Our target is the tail assembly chaperone of Kairosalinivirus, or possibly one domain of it: MADYEIQGYEFNLVPRTKANIDSVQSIIEDNEEKRRKMIQFVQDLAEDKDDPTDLDTDEAEAKAKEELGYAEVMNQWELRRAIFKEALSGPTDQLDMEQVTWDQLEEVRTDFLPPSMRYLDVLDAS

We start from this nanobody: EVQLVESGGGLVQAGGSLRLSCVASGISNNFFFLAWYRQPPGNERDWVATIIGQKPYYADSVKGRFTVSRDNAKNTLYLQMNSLEPEDTATYYCWDIRNKIWGQGTLVTVSS

Here is the predicted structure of the unmutated complex.
Amino acid sequence: MADYEIQGYEFNLVPRTKANIDSVQSIIEDNEEKRRKMIQFVQDLAEDKDDPTDLDTDEAEAKAKEELGYAEVMNQWELRRAIFKEALSGPTDQLDMEQVTWDQLEEVRTDFLPPSMRYLDVLDAS
Amino acid sequence: EVQLVESGGGLVQAGGSLRLSCVASGISNNFFFLAWYRQPPGNERDWVATIIGQKPYYADSVKGRFTVSRDNAKNTLYLQMNSLEPEDTATYYCWDIRNKIWGQGTLVTVSS
Repeated sequence: MADYEIQGYEFNLVPRTKANIDSVQSIIEDNEEKRRKMIQFVQDLAEDKDDPTDLDTDEAEAKAKEELGYAEVMNQWELRRAIFKEALSGPTDQLDMEQVTWDQLEEVRTDFLPPSMRYLDVLDAS
Repeated sequence: EVQLVESGGGLVQAGGSLRLSCVASGISNNFFFLAWYRQPPGNERDWVATIIGQKPYYADSVKGRFTVSRDNAKNTLYLQMNSLEPEDTATYYCWDIRNKIWGQGTLVTVSS
């Protein structure tokens, strides 16, 4: 019996071996590292301003990507979709990802990852 | 859709304190940036405070009296306002710097 049926296709969780958990965890950790570096770059630009909201955050992000030399920081949907595709065995390339719901993405993520590894909304606290 | 809802405004006497909250829903970014603005009656919106990552920033007029902070678990931005003065009377707005989204505002009235 498949673990999930989505858009008429059957899927199973990949086995929760150390290697498979590490593969999913590396997606999260790599994205968090990019996010932290992006935030630090923006903070450095803001230190020369009387009003940090004068920063064009899209321009600052573009400069940061150029200077840091790496791909886009994934948003919460993109990150969850990447985890979803990595955590499932089955034809994920057949899915219309725009029709995969937030709840479906979250179900797979929480079914696969141990509770201590589920925190994805990493916003720096003051 | 990202939405911002402010709360905690009210009437307070000079010297008093209020704590404002801005609850963000529909968050889609890992590094969104939030700010507090205020609009005194009949005037333009003025920047008050911003938090970027862990680092707070303040307008000179509120330094030492106001504190901005964030609770990531609740997706909430706070503004603790102490030693309030009549010139702090304004509608206070939360602003998402990246997505260019305003909240509805919460009114703070400081009576002398």

The site is mostly helical. On the target, M38, I39 and V42 offer a hydrophobic patch, followed by Q43, A46 and E47. A stretch around P52, T53 and L55 leads to T57 and the acidic D58 and E61. Numbering runs sequentially along each chain, with no antibody scheme.

Every structure and binding effect here is a computed estimate that experiments would have to confirm. We compare each variant with the parent, the best design so far.

## Positions 28 and 97

We begin with S to T at position 28 and I to N at position 97. Predicted affinity increases greatly, and this becomes the parent. In CDR1, S28 only grazes the target, whereas T28 hydrogen-bonds with target Q76 and V122. In CDR3, N97 keeps isoleucine's packing against target T53 and adds a hydrogen bond to T57. Either edit could be responsible.

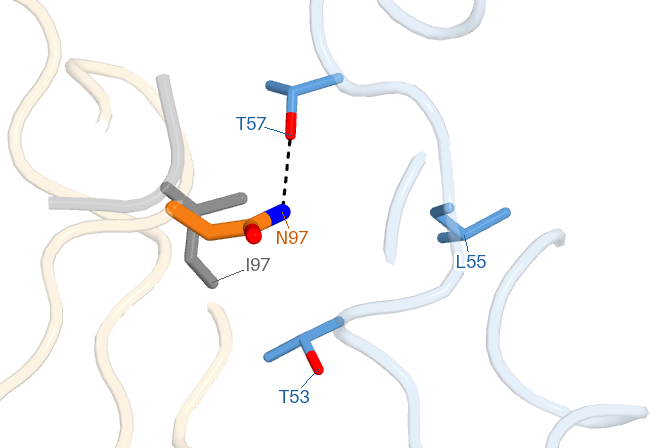
I to N at position 97 beside target T53, L55 and T57, with the old side chain gray, the new orange and the target blue. Only one of the repeated predictions is pictured each time, with dashes for its possible hydrogen bonds; the text counts only contacts that most of the models share.

## Positions 27, 31, 32 and 57

Next come I to A at position 27, F to L at 31, F to K at 32 and Y to N at 57. This variant scores far below the parent, with no reliable binding pose. The parent's F32 lies against target M38, I39 and V42, where a charged lysine may be unwelcome, though all the replaced residues made contacts.

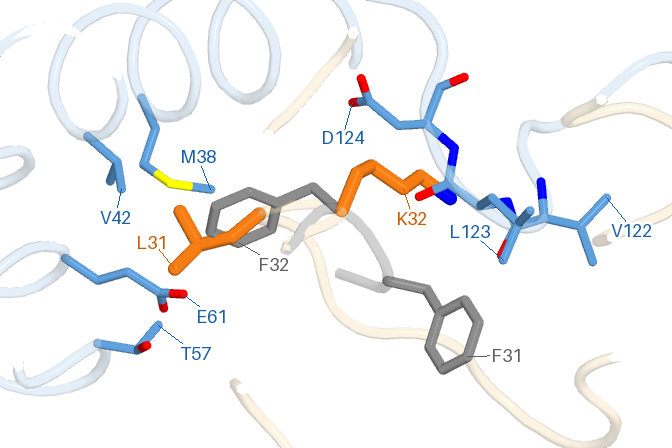
F to L at 31 and F to K at 32, overlaid on the parent's pose near target M38, V42 and L123.

## Positions 30, 33, 52 and 57

Take N to R at position 30, F to Q at 33, I to V at 52 and Y to K at 57. Predicted affinity decreases sharply, and the model cannot place the binder confidently. The parent's F33 and Y57 both rest on target P52, so making them polar or charged may remove useful nonpolar packing.

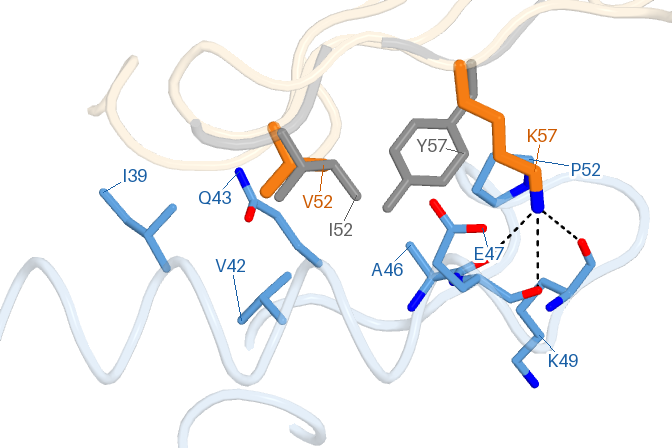
Y to K at 57 and I to V at 52, near target Q43, A46 and P52.

## Positions 32 and 98

With F to I at position 32 and R to S at 98, the variant scores below the parent. I32 still touches target M38 and I39, but no longer V42 or E61. S98 hydrogen-bonds to target E61 but cannot replace arginine's salt bridges to D58 and E61. Both losses could contribute.

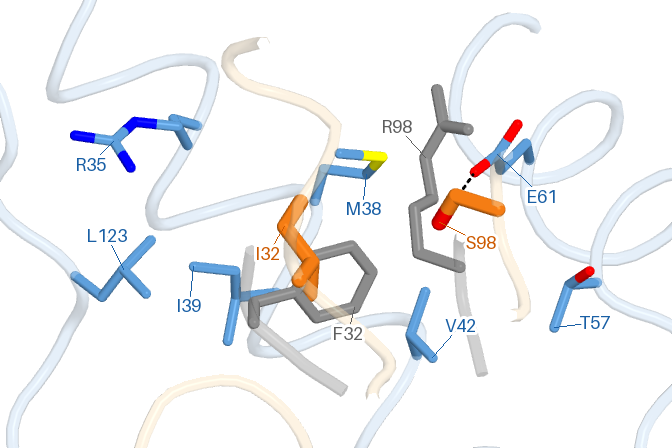
F to I at 32 and R to S at 98, near target M38, I39 and E61.

## Positions 32, 33, 52 and 57

Now we have F to V at position 32, F to I at 33, I to L at 52 and Y to F at 57. Predicted affinity decreases. L52 preserves the old contacts, and F57 keeps its packing. But I33 trades phenylalanine's contacts for target T57, and V32 loses hold of the hydrophobic patch, a plausible cost.

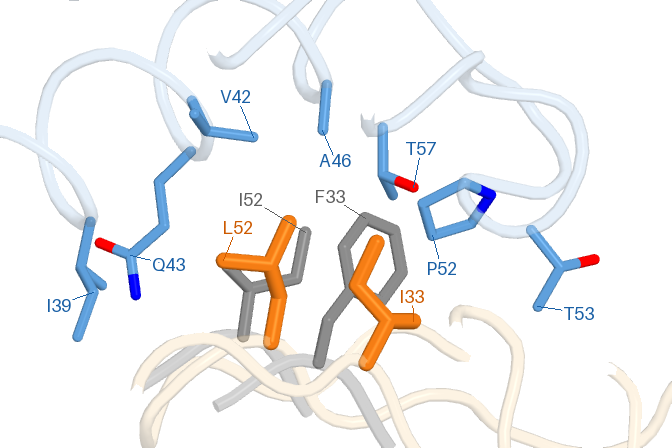
I to L at 52 and F to I at 33, near target V42, Q43 and T57.

## Positions 30, 33, 55 and 98

This variant combines N to E at position 30, F to Q at 33, K to Y at 55 and R to A at 98. It scores far below the parent, and its pose is uncertain. The binder gives up the positive charges that paired with target E47, D58 and E61 while adding a negative one, probably a poor match for this acidic surface.

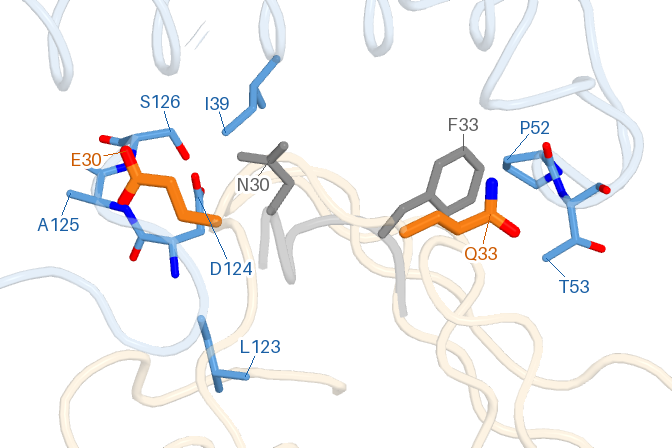
F to Q at 33 and N to E at 30, overlaid on the parent's pose near target I39, P52 and T53.

## Positions 31, 33, 52 and 97

Here the edits are F to I at position 31, F to I at 33, I to L at 52 and N to H at 97. We see a large decrease in predicted affinity and no dependable pose. The parent's hydrogen bond from N97 to target T57 may be a casualty, but we cannot separate the edits.

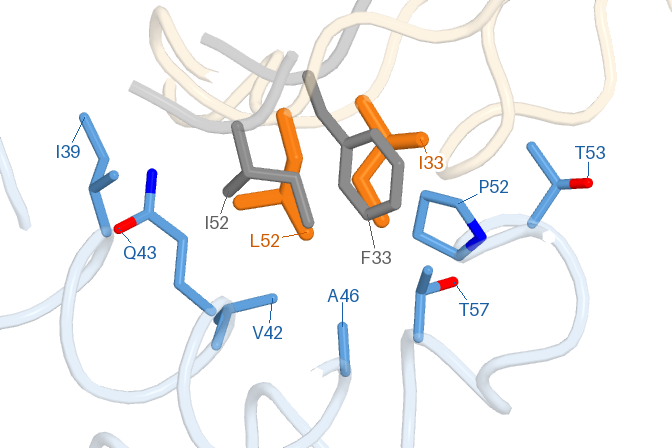
I to L at 52 and F to I at 33, near target Q43, P52 and T53.

## Position 97

Consider N to R at position 97 alone. It scores far below the parent, without a settled pose. Asparagine fits against target T53 and T57, and arginine may simply be too long for that space.

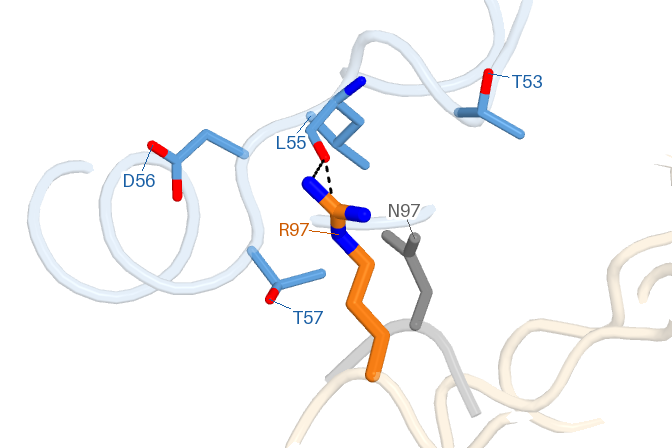
N to R at 97, near target T53, L55 and T57.

## Positions 53 and 57

In CDR2 we make G to Y at position 53 and Y to V at 57. Predicted affinity decreases. Where glycine made little contact, Y53 reaches target I39, V42 and E61. Meanwhile V57 keeps target P52 but loses A46 and the hydrogen bond to Q43's backbone, and binder F33 leaves V42. The new contacts apparently do not compensate.

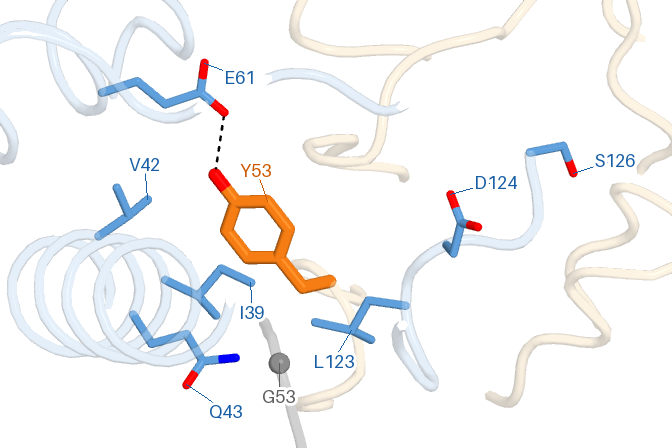
G to Y at 53, near target I39, V42 and E61.

## Position 97 again

What about N to D at position 97? The variant scores below the parent. Aspartate keeps the hydrogen bond to target T57 but loses the packing on T53. Its shape is nearly asparagine's, so the likely problem is negative charge near an acidic stretch.

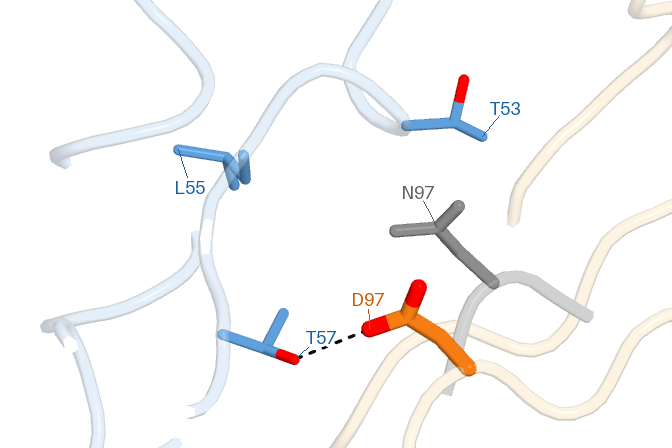
N to D at 97, near target T53, L55 and T57.

## Position 31

We try F to I at position 31 by itself. Predicted affinity increases, giving a new parent. F31 lay against target L123; I31 instead settles on M38, I39, V42 and E61, while binder F32 moves to L123. The neighbors effectively trade places, suggesting that a compact, branched side chain suits the hydrophobic patch.

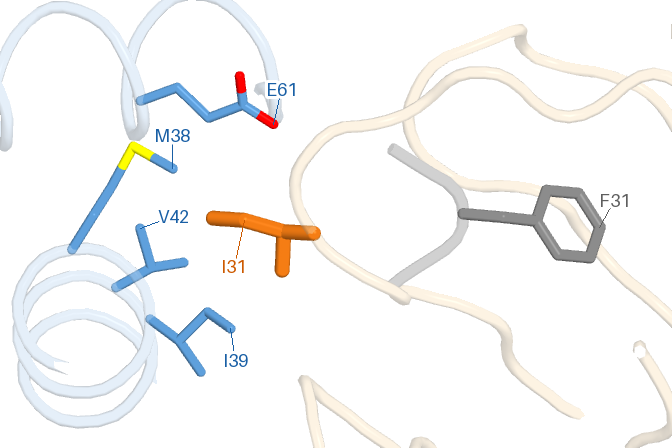
F to I at 31, with the old binder overlaid on the new pose, beside target M38, I39, V42 and E61.

## Position 55

With K to D at position 55, predicted affinity decreases steeply, and no trustworthy pose emerges. Lysine packed against target Q43 and formed a salt bridge with E47. Reversing the charge presumably turns that attraction into repulsion.

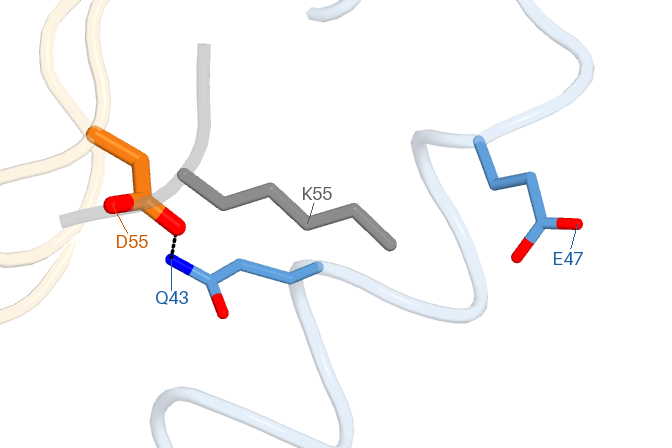
K to D at 55, near target Q43 and E47.

## Positions 29, 33, 53 and 57

This time it is N to S at position 29, F to I at 33, G to N at 53 and Y to F at 57. The variant scores above the parent and replaces it. Position 29 makes no lasting contact either way. I33 keeps target L55 and T57 while releasing P52 and T53, and N53 adds packing on I39. F57 still covers target A46 and P52, without tyrosine's hydrogen bond.

Elsewhere, binder N30, Y37 and R98 gain polar contacts with target M74, D51 and E61, respectively. The edits at 33 and 57 also appeared in a lower-scoring variant, so credit belongs to the combination.

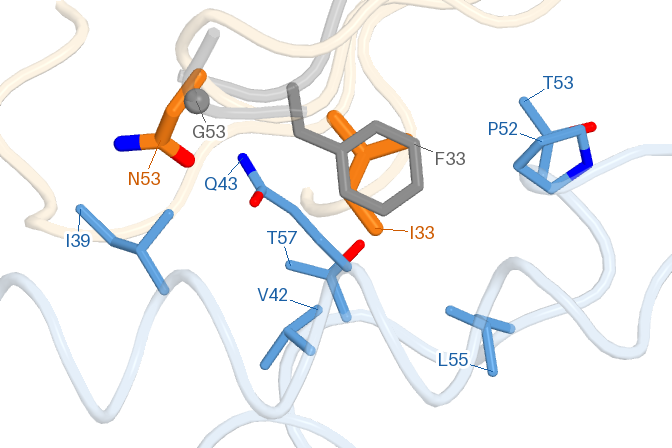
F to I at 33 and G to N at 53, near target I39, L55 and T57.

## Position 98

Changing R to Y at position 98 brings a large decrease in predicted affinity. Tyrosine still packs on target T57, but the salt bridges to D58 and E61 disappear. This points to charge as arginine's main contribution.

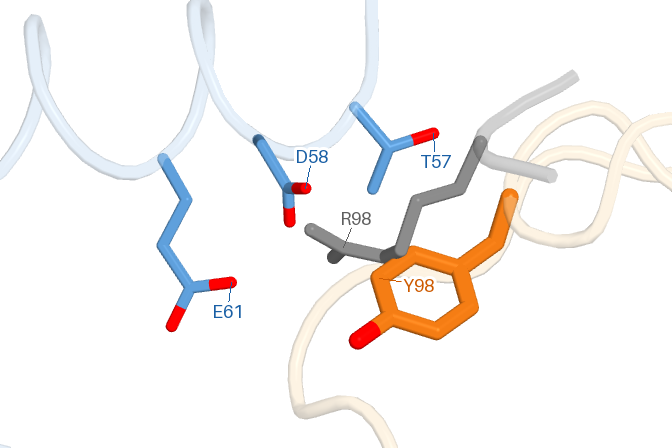
R to Y at 98, near target T57, D58 and E61.

## Position 55 again

Then comes K to R at position 55. It scores about level with the parent, so lysine stays. Arginine retains the contacts with target Q43 and E47 and adds a salt bridge to D44, without evident benefit. Either positive side chain seems sufficient.

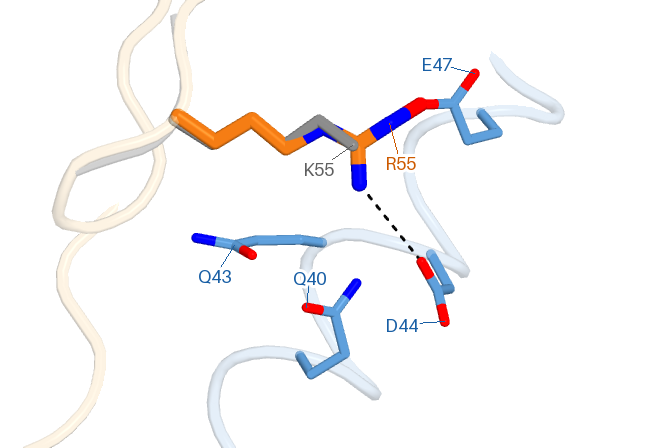
K to R at 55, near target Q43, D44 and E47.

## Positions 31, 33, 54 and 98

We combine I to M at position 31, I to P at 33, Q to F at 54 and R to H at 98. The result scores far below the parent, and the pose shifts. M31 leaves target V42 and E61 for R35 and V73, and P33 trades T57 for T53. F54 loses glutamine's hydrogen bond to target Q43, and H98 forms no salt bridge. Any of these could matter.

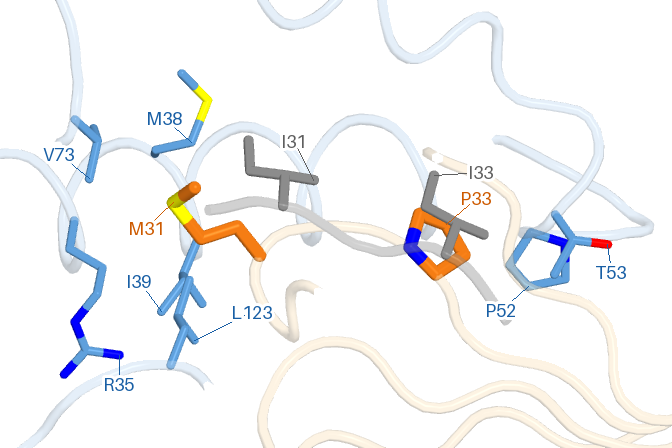
I to M at 31 and I to P at 33, near target M38, I39 and T53.

## Positions 30, 31, 54 and 97

For N to F at position 30, I to L at 31, Q to G at 54 and N to H at 97, predicted affinity decreases. F30 packs against the target but cannot make asparagine's hydrogen bonds to the backbone of V73 and M74. L31 loses target M38, G54 loses Q43, and H97 loses T57. The missing hydrogen bonds may together explain much of the drop.

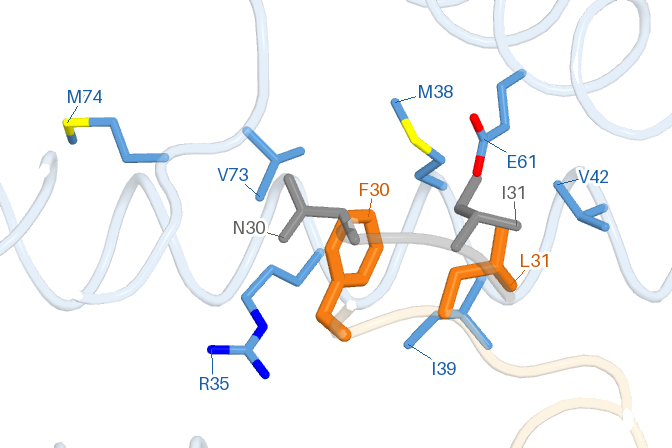
N to F at 30 and I to L at 31, near target M38, V73 and M74.

## Back to position 97

With N to V at position 97, the variant scores far below the parent. Valine still packs on target T53, but the hydrogen bonds to T57 and the backbone of L55 are gone. Packing alone appears insufficient here.

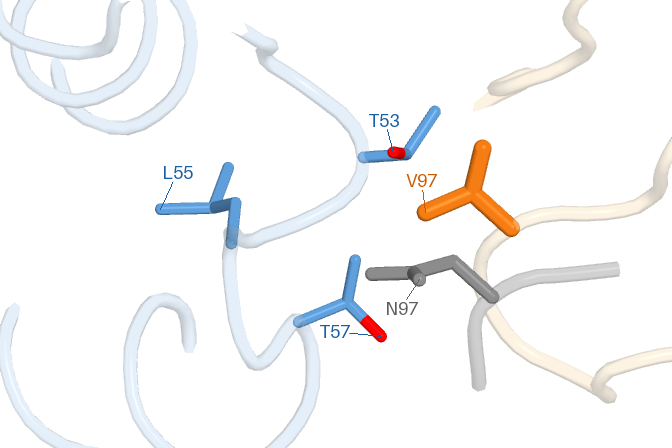
N to V at 97, near target T53, L55 and T57.

## Position 53

We make N to L at position 53. Predicted affinity decreases greatly, and the binder has no convincing pose. Asparagine packed on target I39, which might seem to suit leucine too, so the contacts leave this result unexplained.

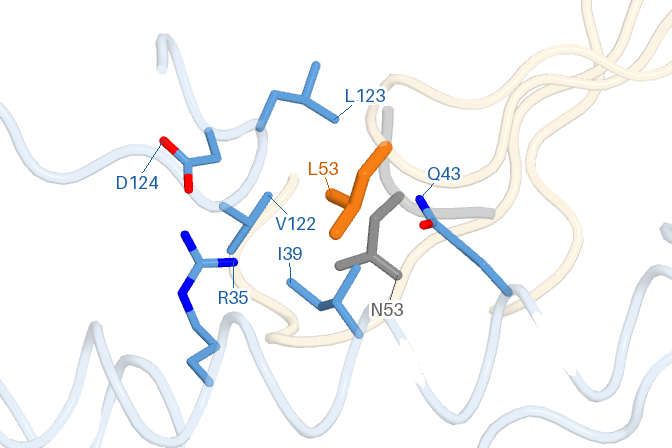
N to L at 53, near target R35, I39 and Q43.

## What this target wants

Our best design carries T28, S29, I31, I33, N53, F57 and N97. It scores far above the start, with a confidently predicted interface: EVQLVESGGGLVQAGGSLRLSCVASGITSNIFILAWYRQPPGNERDWVATIINQKPFYADSVKGRFTVSRDNAKNTLYLQMNSLEPEDTATYYCWDNRNKIWGQGTLVTVSS

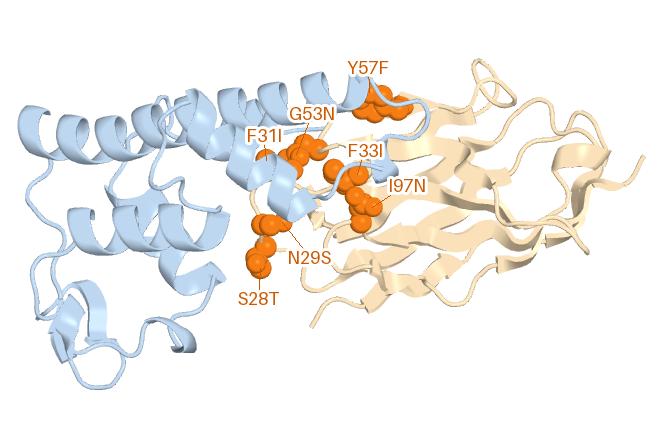
The final complex, with the target pale blue, the binder pale orange and side chains that differ from the start as orange spheres.

The predictions favor a hydrophobic core with well-placed polar and positive groups around it. Binder position 31 prefers isoleucine to phenylalanine against target M38, I39 and V42. I33 covers target L55 and T57, and an aromatic ring at binder position 57 covers A46 and P52, though both rest on evidence from combined edits.

Binder position 97 favors a small, neutral side chain that hydrogen-bonds, with asparagine ahead of aspartate, valine and arginine. Positive charge is favored at binder position 55, as lysine or arginine facing target E47, and at 98, as arginine facing D58 and E61. Binder N30 and Q54 add hydrogen bonds, and framework Y37 and W47 support the contact around target D51 to T53.

The predictions argue against negative charge at binder positions 55 and 97, leucine at 53, and trading polar contacts for packing alone at 97 or 98.